The target is Group-specific protein from Bacillaceae.

Target sequence: MGRNKYEGSWIESNFIEIDWMLSKENLVELLKSVVNGTSQFTHQQICNWCDKHYTDETELDGEKLYDVLEDISTQWDLYLTNTYTLKELQHMDFSKVKLPIEWFERWVGELS

Starting nanobody binder, numbered sequentially along the chain: QVQLQESGGGLVQPGSSLRLSCAASGFRFELRWMHWVRQAPGKGPEWVSIINPDGDYTNYATSVKGRFSISRDNPSKTLYLQMNSLRPEDSAVYYCARASPGSIFKVDFNNSRYRGQGTQVTVSS

Predicted starting complex, target first:
């Protein structure tokens, strides 16, 4: 038996965030780039950007933009936890995880 | 904006107990995995404990297992660390930390947006 394998695998480093400003136009561009197969970002980076901007906004004003950000963040977490075991998640490279393209199409449509 | 504020540290004798608290605001606390991480002077950060959103899964570093207990109260958005049988080697600044966006349960301790300023625990005779 090895050491407690959870100690080192609870820490993340070297993640590169998307540094785009929050706007509906930027979110639509990120989502459409996935639909079109031209994205320069991983699904993890896009979902991180959505979660960060949703979290950094403490007040929900009911705008569709914030509802979509919340949904993207929530669905990313649920996809991972419903698809993989905790042990798999601890050792996975999340940058290679791909959500269904149909979800991105739906989110683009919700912003139209 | 995310805010995390630790409290409850102090100077105590070996064998003592302390309870740390972490008040959270600016994010959906009830949806996030939470951690305690500590850092002694001149050393790198050391992961201490983790708890899932529902509070029904916890885990601990080997050095504290059986002595420390993590818990959370989602209605009050508060994370706790009960520390029993404290030892001089437990002396450190203790930080509560939220899992990084998009990482489910992993903490990026280098990103200060998702950790507090810390509370000092000093165990000394």
């Amino acid at each position: 038996m090895g050491r407690n394998k959870y100690e080192g695998s609870w820490i993340e480093s070297n993640f590169i965030e998307i540094d785009w400003m929050l706007s509906k136009e930027n979110l639509v561009e990120l989502l459409k780039s996935v639909v079109n197969g031209t994205s320069q970002f991983t699904h993890q980076q896009i979902c991180n950007w959505c979660d960060k901007h949703y979290t950094d906004e403490t007040e929900l004003d009911g705008e569709k933009l914030y509802d979509v950000l919340e949904d993207i963040s929530t669905q990313w977490d649920l996809y991972l936890t419903n698809t993989y075991t905790l042990k798999e998640l601890q050792h996975m490279d999340f940058s290679k995880v791909k959500l269904p393209i149909e979800w991105f199409e739906r989110w683009v449509g919700e912003l139209s | 904006q995310v805010q995390l504020q630790e409290s409850g540290g102090g100077l105590v004798q070996p064998g003592s107990s302390l309870r740390l608290s972490c008040a959270a605001s600016g994010f959906r606390f009830e949806l996030r995995w939470m951690h305690w991480v500590r850092q002694a002077p001149g050393k790198g950060p050391e992961w201490v404990s983790i708890i899932n959103p529902d509070g029904d899964y916890t885990n601990y570093a080997t050095s504290v297992k059986g002595r420390f207990s993590i818990s959370r109260d989602n209605p009050s958005k508060t994370l706790y660390l009960q520390m029993n049988s404290l030892r001089p080697e437990d002396s450190a600044v203790y930080y509560c930390a939220r899992a990084s966006p998009g990482s489910i349960f992993k903490v990026d301790f280098n990103n200060s947006r998702y950790r507090g300023q810390g509370t000092q625990v000093t165990v000394s005779s």

All structures and binding effects described here are computed predictions, and none has been tested by experiment.

Round 1 introduces Y57I in the binder's CDR2, where Tyr57 rests against target Leu86. The complex between the target and this variant is predicted to bind less tightly than the starting design, which remains the running best. The variant cannot be placed reliably on the target, so its contacts are unknown. A shorter, branched side chain may be a poor substitute for the ring.

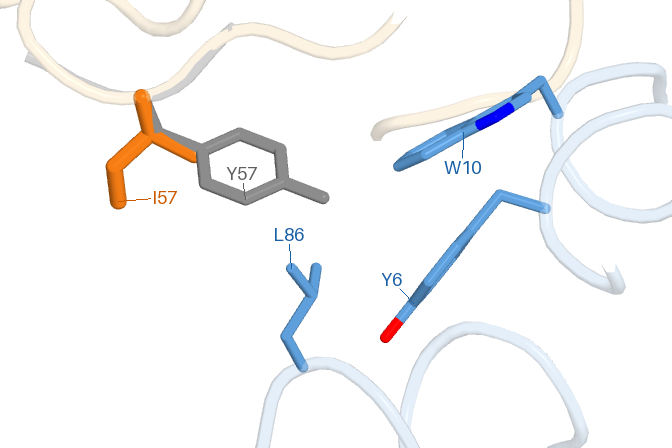
Y57I laid onto the earlier design's pose, with the old side chain in gray, the new one in orange and target Tyr6, Trp10 and Leu86 in blue. The close-ups each come from a single predicted structure, whose polar contacts are dashed; the description keeps to bonds found in a majority of the models.

Round 2 tests V107Y in CDR3. Binder Val107 forms backbone-to-backbone hydrogen bonds with target Trp10 and Glu12 and lies against Ile11. Per the model, binding moves downward relative to the running best. No dependable binding geometry emerges, but one possibility is that tyrosine's bulk disturbs the close pairing of the backbones.

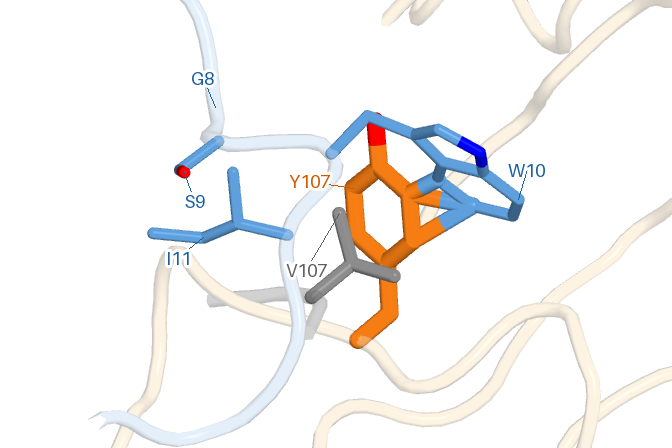
V107Y beside target Gly8, Ser9, Trp10 and Ile11.

Round 3 makes G102Q in CDR3, where binder Gly102 has a backbone hydrogen bond to target Trp76. The modeled interface binds about as well as before, and the mutation is not kept. Gln102 contacts target Ile11 and Phe15, and its backbone bonds to Gln44. The binder shifts, gaining contacts around target Thr55 while its Trp47 and Ile50 leave target Trp10, so gains and losses may cancel.

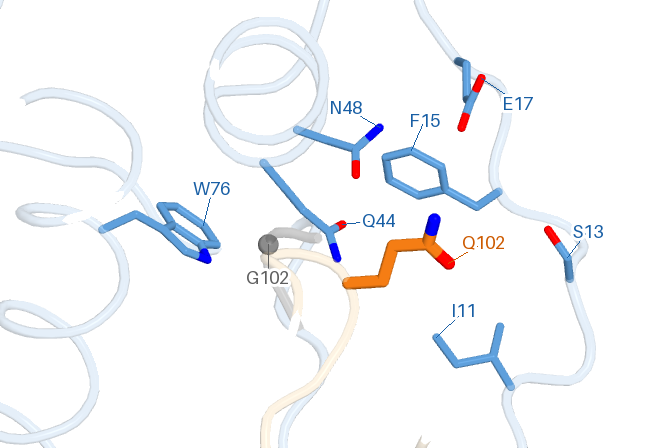
G102Q with target Ile11, Phe15, Gln44 and Trp76.

Round 4 places S100N at a CDR3 serine that has no consistent contact with the target. The resulting complex is predicted to bind less tightly than the running best. Asn100 only grazes target Asn48, and the binder repositions, again separating its Trp47 and Ile50 from target Trp10. New contacts with target Thr55, Ser73 and Thr74 apparently do not compensate.

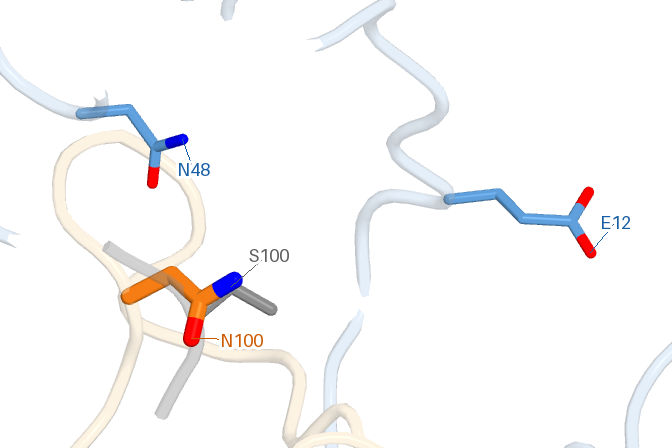
S100N near target Glu12 and Asn48.

Round 5 applies G102I to the binder glycine whose backbone bonds to target Trp76. Computed binding moves upward, and this variant becomes the running best. Ile102 nestles against target Ile11, Phe15 and Asn48, with a backbone hydrogen bond to Gln44. The binder shifts and gives up the same contacts as it does with glutamine. The difference plausibly lies in isoleucine's compact, nonpolar side chain, which suits target Ile11 and Phe15 better than an amide does, although a new salt bridge from binder Arg28 to target Asp71 may contribute.

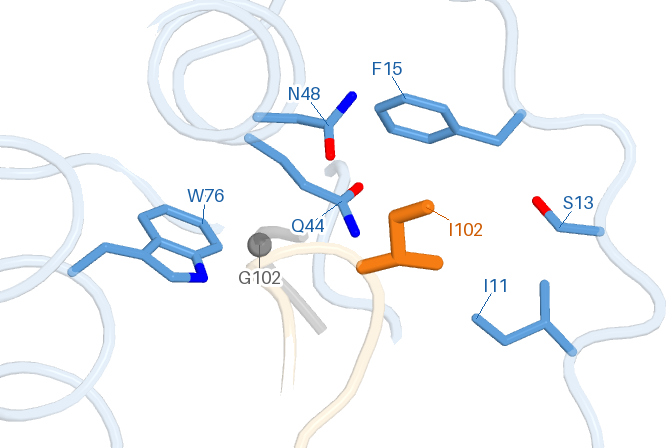
G102I among target Ile11, Phe15, Gln44, Asn48 and Trp76.

Round 6 adds S103N to the G102I design, in which binder Ser103 only brushes target Phe94. The interface is predicted to bind better, and the mutation is carried forward. Binder Asn103 and Ile104 now both lie against target Phe94, and binder Trp47 regains target Trp10. This closer packing seems to outweigh the loss of salt bridges from binder Arg28 to target Glu70 and Asp71.

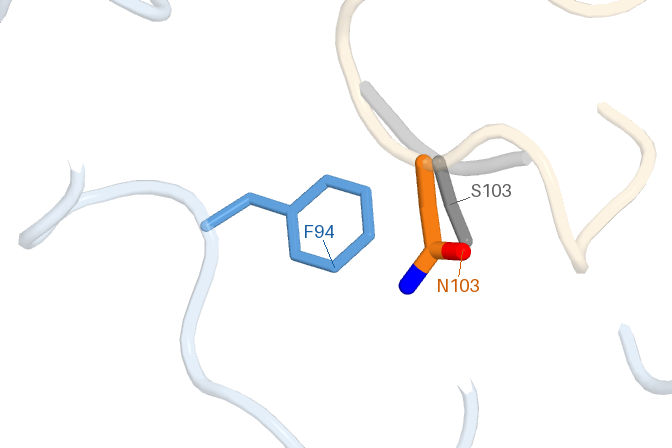
S103N next to target Phe94.

Round 7 tries N103P, replacing the binder asparagine that now meets target Phe94. The modeled complex binds far less tightly than the running best. Pro103 keeps that contact and adds target Ile11, but binder Ile104 loses target Phe94 and binder Trp47 loses target Trp10. Proline restricts the backbone and lacks an amide hydrogen, so it may distort CDR3.

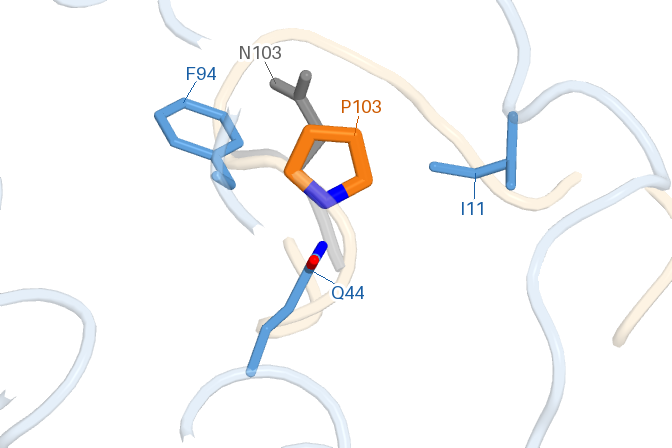
N103P with target Ile11, Gln44 and Phe94.

Round 8 changes the same asparagine beside target Phe94 through N103F. Per the model, binding moves sharply downward relative to the running best. Phe103 makes only glancing contact with target Gln44 and Phe94, suggesting that the large ring cannot settle where asparagine fits. The modest contact changes do not explain the size of the drop.

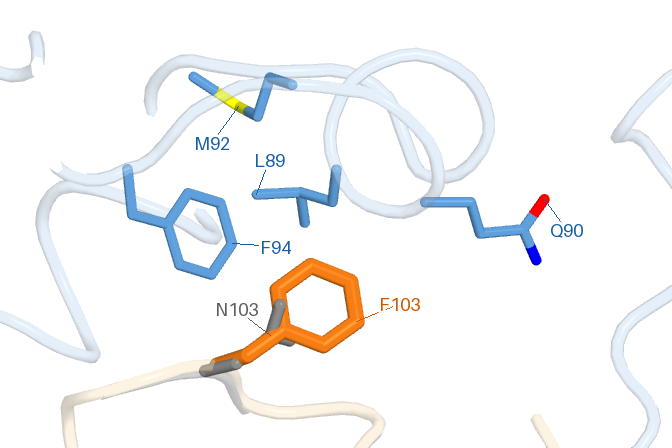
N103F near target Leu89, Gln90, Met92 and Phe94.

Round 9 introduces P101F in CDR3. Binder Pro101 sits against target Cys47, Asn48, Asp51 and Trp76, and its backbone hydrogen bonds to that tryptophan. The variant's interface is predicted to bind far worse. Phe101 touches the same residues plus target Ser73, but the hydrogen bond disappears, as do the contacts of binder Arg98 with target Thr55 and binder Ile102 with target Asn48. Proline's small, rigid ring probably holds a loop shape that phenylalanine cannot.

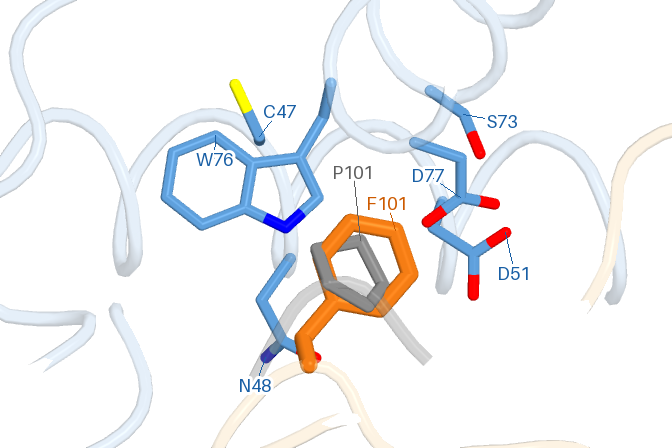
P101F among target Cys47, Asn48, Asp51, Ser73 and Trp76.

Round 10 makes Y57L at the CDR2 tyrosine that leans on target Leu86. The complex is expected to bind less tightly than the running best. Leu57 still reaches target Leu86, so the contacts offer no clear explanation. Since isoleucine also falls short here, tyrosine's ring or hydroxyl may supply something that aliphatic side chains lack.

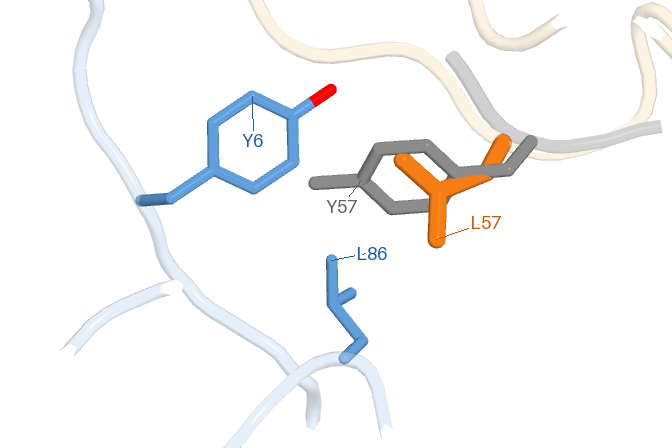
Y57L beside target Tyr6 and Leu86.

Round 11 tests I104F in CDR3, where binder Ile104 contacts target Leu89 and Phe94. Modeled binding moves upward, making G102I/S103N/I104F the running best. Phe104 keeps target Phe94 and exchanges Leu89 for Asp77 and Leu80. Binder Arg32 also gains packing against target Asp77, while binder Asn103 loses its contact with target Phe94. The broad aromatic ring likely covers this helical surface more fully than isoleucine does.

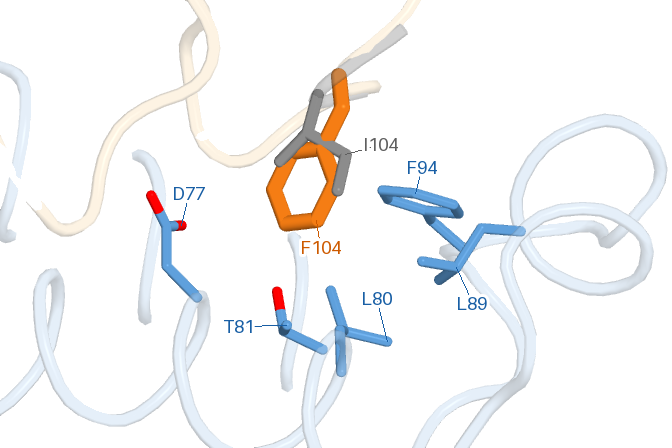
I104F with target Asp77, Leu80, Leu89 and Phe94.

Round 12 uses F104Y to add a hydroxyl to the binder ring lying against target Asp77, Leu80 and Phe94. The predicted interface binds much the same, and Phe104 stays. Tyr104 hydrogen bonds to target Asp77 and retains the other partners, but packing is lost elsewhere, including that of binder Phe105 on target Leu86. The new bond may only repay those losses and the cost of removing water from polar groups.

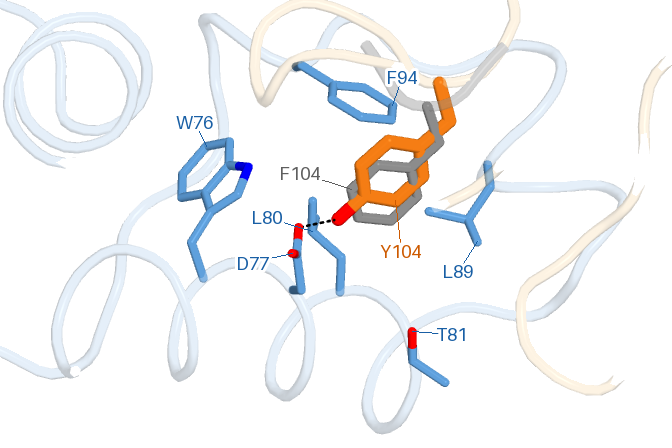
F104Y with target Trp76, Asp77, Leu80 and Phe94.

Round 13 introduces K106W in CDR3, where binder Lys106 runs along target Ser9, Trp10 and Ile11. The computed complex binds far less tightly than the running best. Of those partners, Trp106 keeps only Ile11. The binder shifts, its Trp47 leaves target Gly8 and Trp10, and its Tyr57 loses a hydrogen bond to target Gln90. A slender, flexible lysine can probably follow this stretch of the target more closely than a rigid indole can.

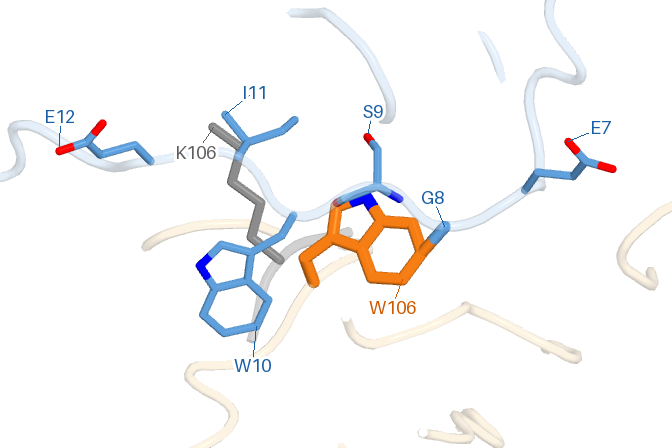
K106W along target Ser9, Trp10, Ile11 and Glu12.

Round 14 makes R32Y in CDR1. Binder Arg32 forms salt bridges with target Asp51 and Asp77 and a hydrogen bond to Ser73. Per the model, binding moves downward relative to the running best. Tyr32 merely skims target Ser73, Thr74 and Asp77. Removing the positive charge between the aspartates is the likely cause, and a new salt bridge from binder Lys106 to target Glu12 appears insufficient to offset it.

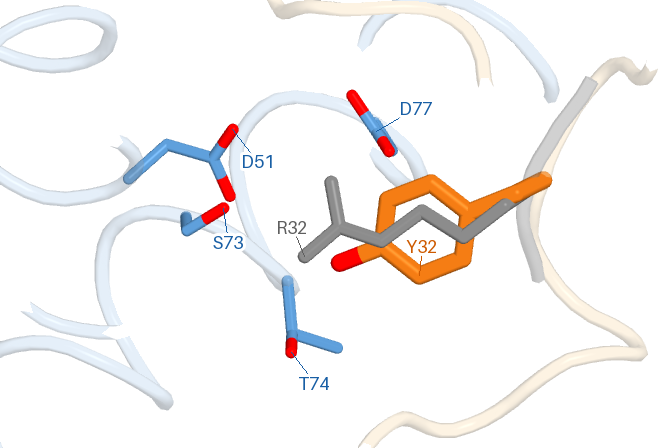
R32Y facing target Asp51, Ser73, Thr74 and Asp77.

Round 15 tests W33F in CDR1, where binder Trp33 touches target Leu86. The interface is predicted to bind better, and the mutation joins the running best. Phe33 retains target Leu86, and binder Phe104 gains contact with target Trp76. The smaller ring may let neighboring residues seat more closely, though its own contacts do not account for the gain.

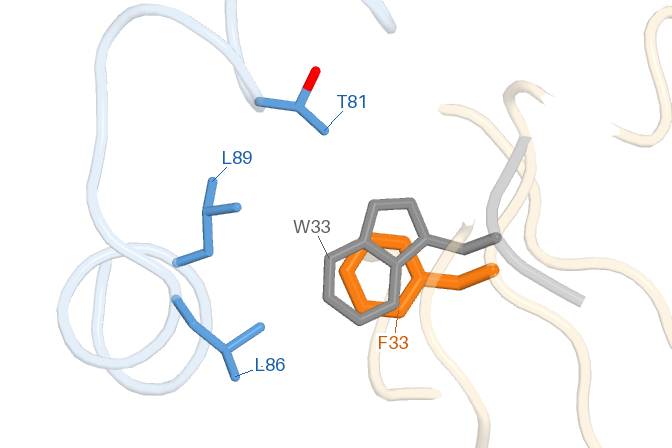
W33F beside target Thr81, Leu86 and Leu89.

Round 16 introduces I102Y. Binder Ile102 contacts target Ile11, Phe15 and Asn48 and bonds through its backbone to Gln44. The modeled complex binds far less tightly than the running best, so isoleucine stays. Tyr102 keeps the backbone bond, but its packing moves from target Ile11 to Gln44, and adjacent binder Pro101 loses packing against target Cys47 and Trp76. Tyrosine seems too large to occupy this site without displacing its neighbor.

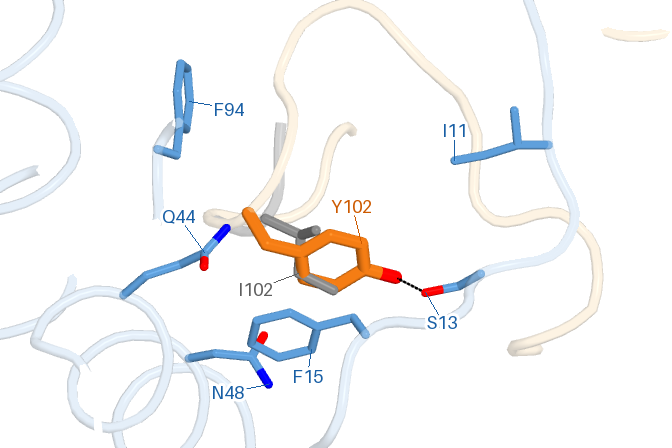
I102Y among target Ile11, Phe15, Gln44 and Asn48.

The best design overall is W33F/G102I/S103N/I104F. It is predicted to bind far better than the starting nanobody, and its interface is modeled with confidence.

Final sequence: QVQLQESGGGLVQPGSSLRLSCAASGFRFELRFMHWVRQAPGKGPEWVSIINPDGDYTNYATSVKGRFSISRDNPSKTLYLQMNSLRPEDSAVYYCARASPINFFKVDFNNSRYRGQGTQVTVSS

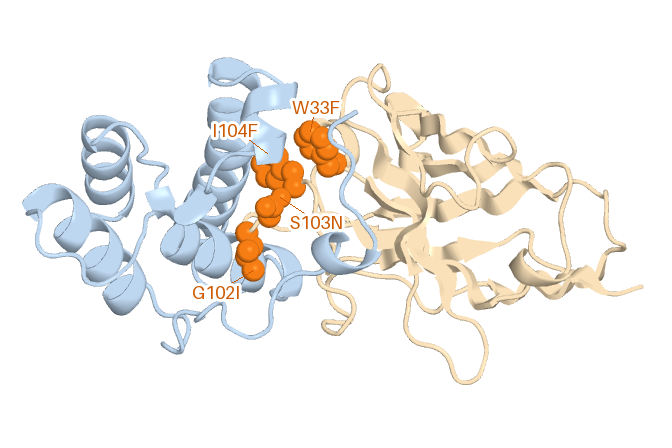
The whole final complex, with the target in pale blue, the binder in pale orange and the W33F/G102I/S103N/I104F side chains as orange spheres.

Against this target, the predictions favor a CDR3 whose side chains are closely matched in size to their sites. Binder position 101 suits proline against target Cys47, Asn48 and Trp76, and position 102 suits a compact hydrophobic residue, isoleucine, against target Ile11 and Phe15. Position 104 suits an aromatic ring across target Trp76, Asp77, Leu80 and Phe94, with no evident benefit from a hydroxyl. Asparagine is the best residue tried at binder position 103, although it has no steady target contact in the final model.

Around that core, the models favor keeping binder Lys106 and the backbone pairing of Val107 along target Ser9 to Ile11, with binder Trp47 and its framework neighbors covering target Trp10. They also favor a positive charge at binder position 32 between target Asp51 and Asp77, and binder Phe33 and Tyr57 against target Leu86. They argue against phenylalanine at binder positions 101 and 103, tyrosine at 32, 102 and 107, tryptophan at 106, proline at 103, and isoleucine or leucine at 57.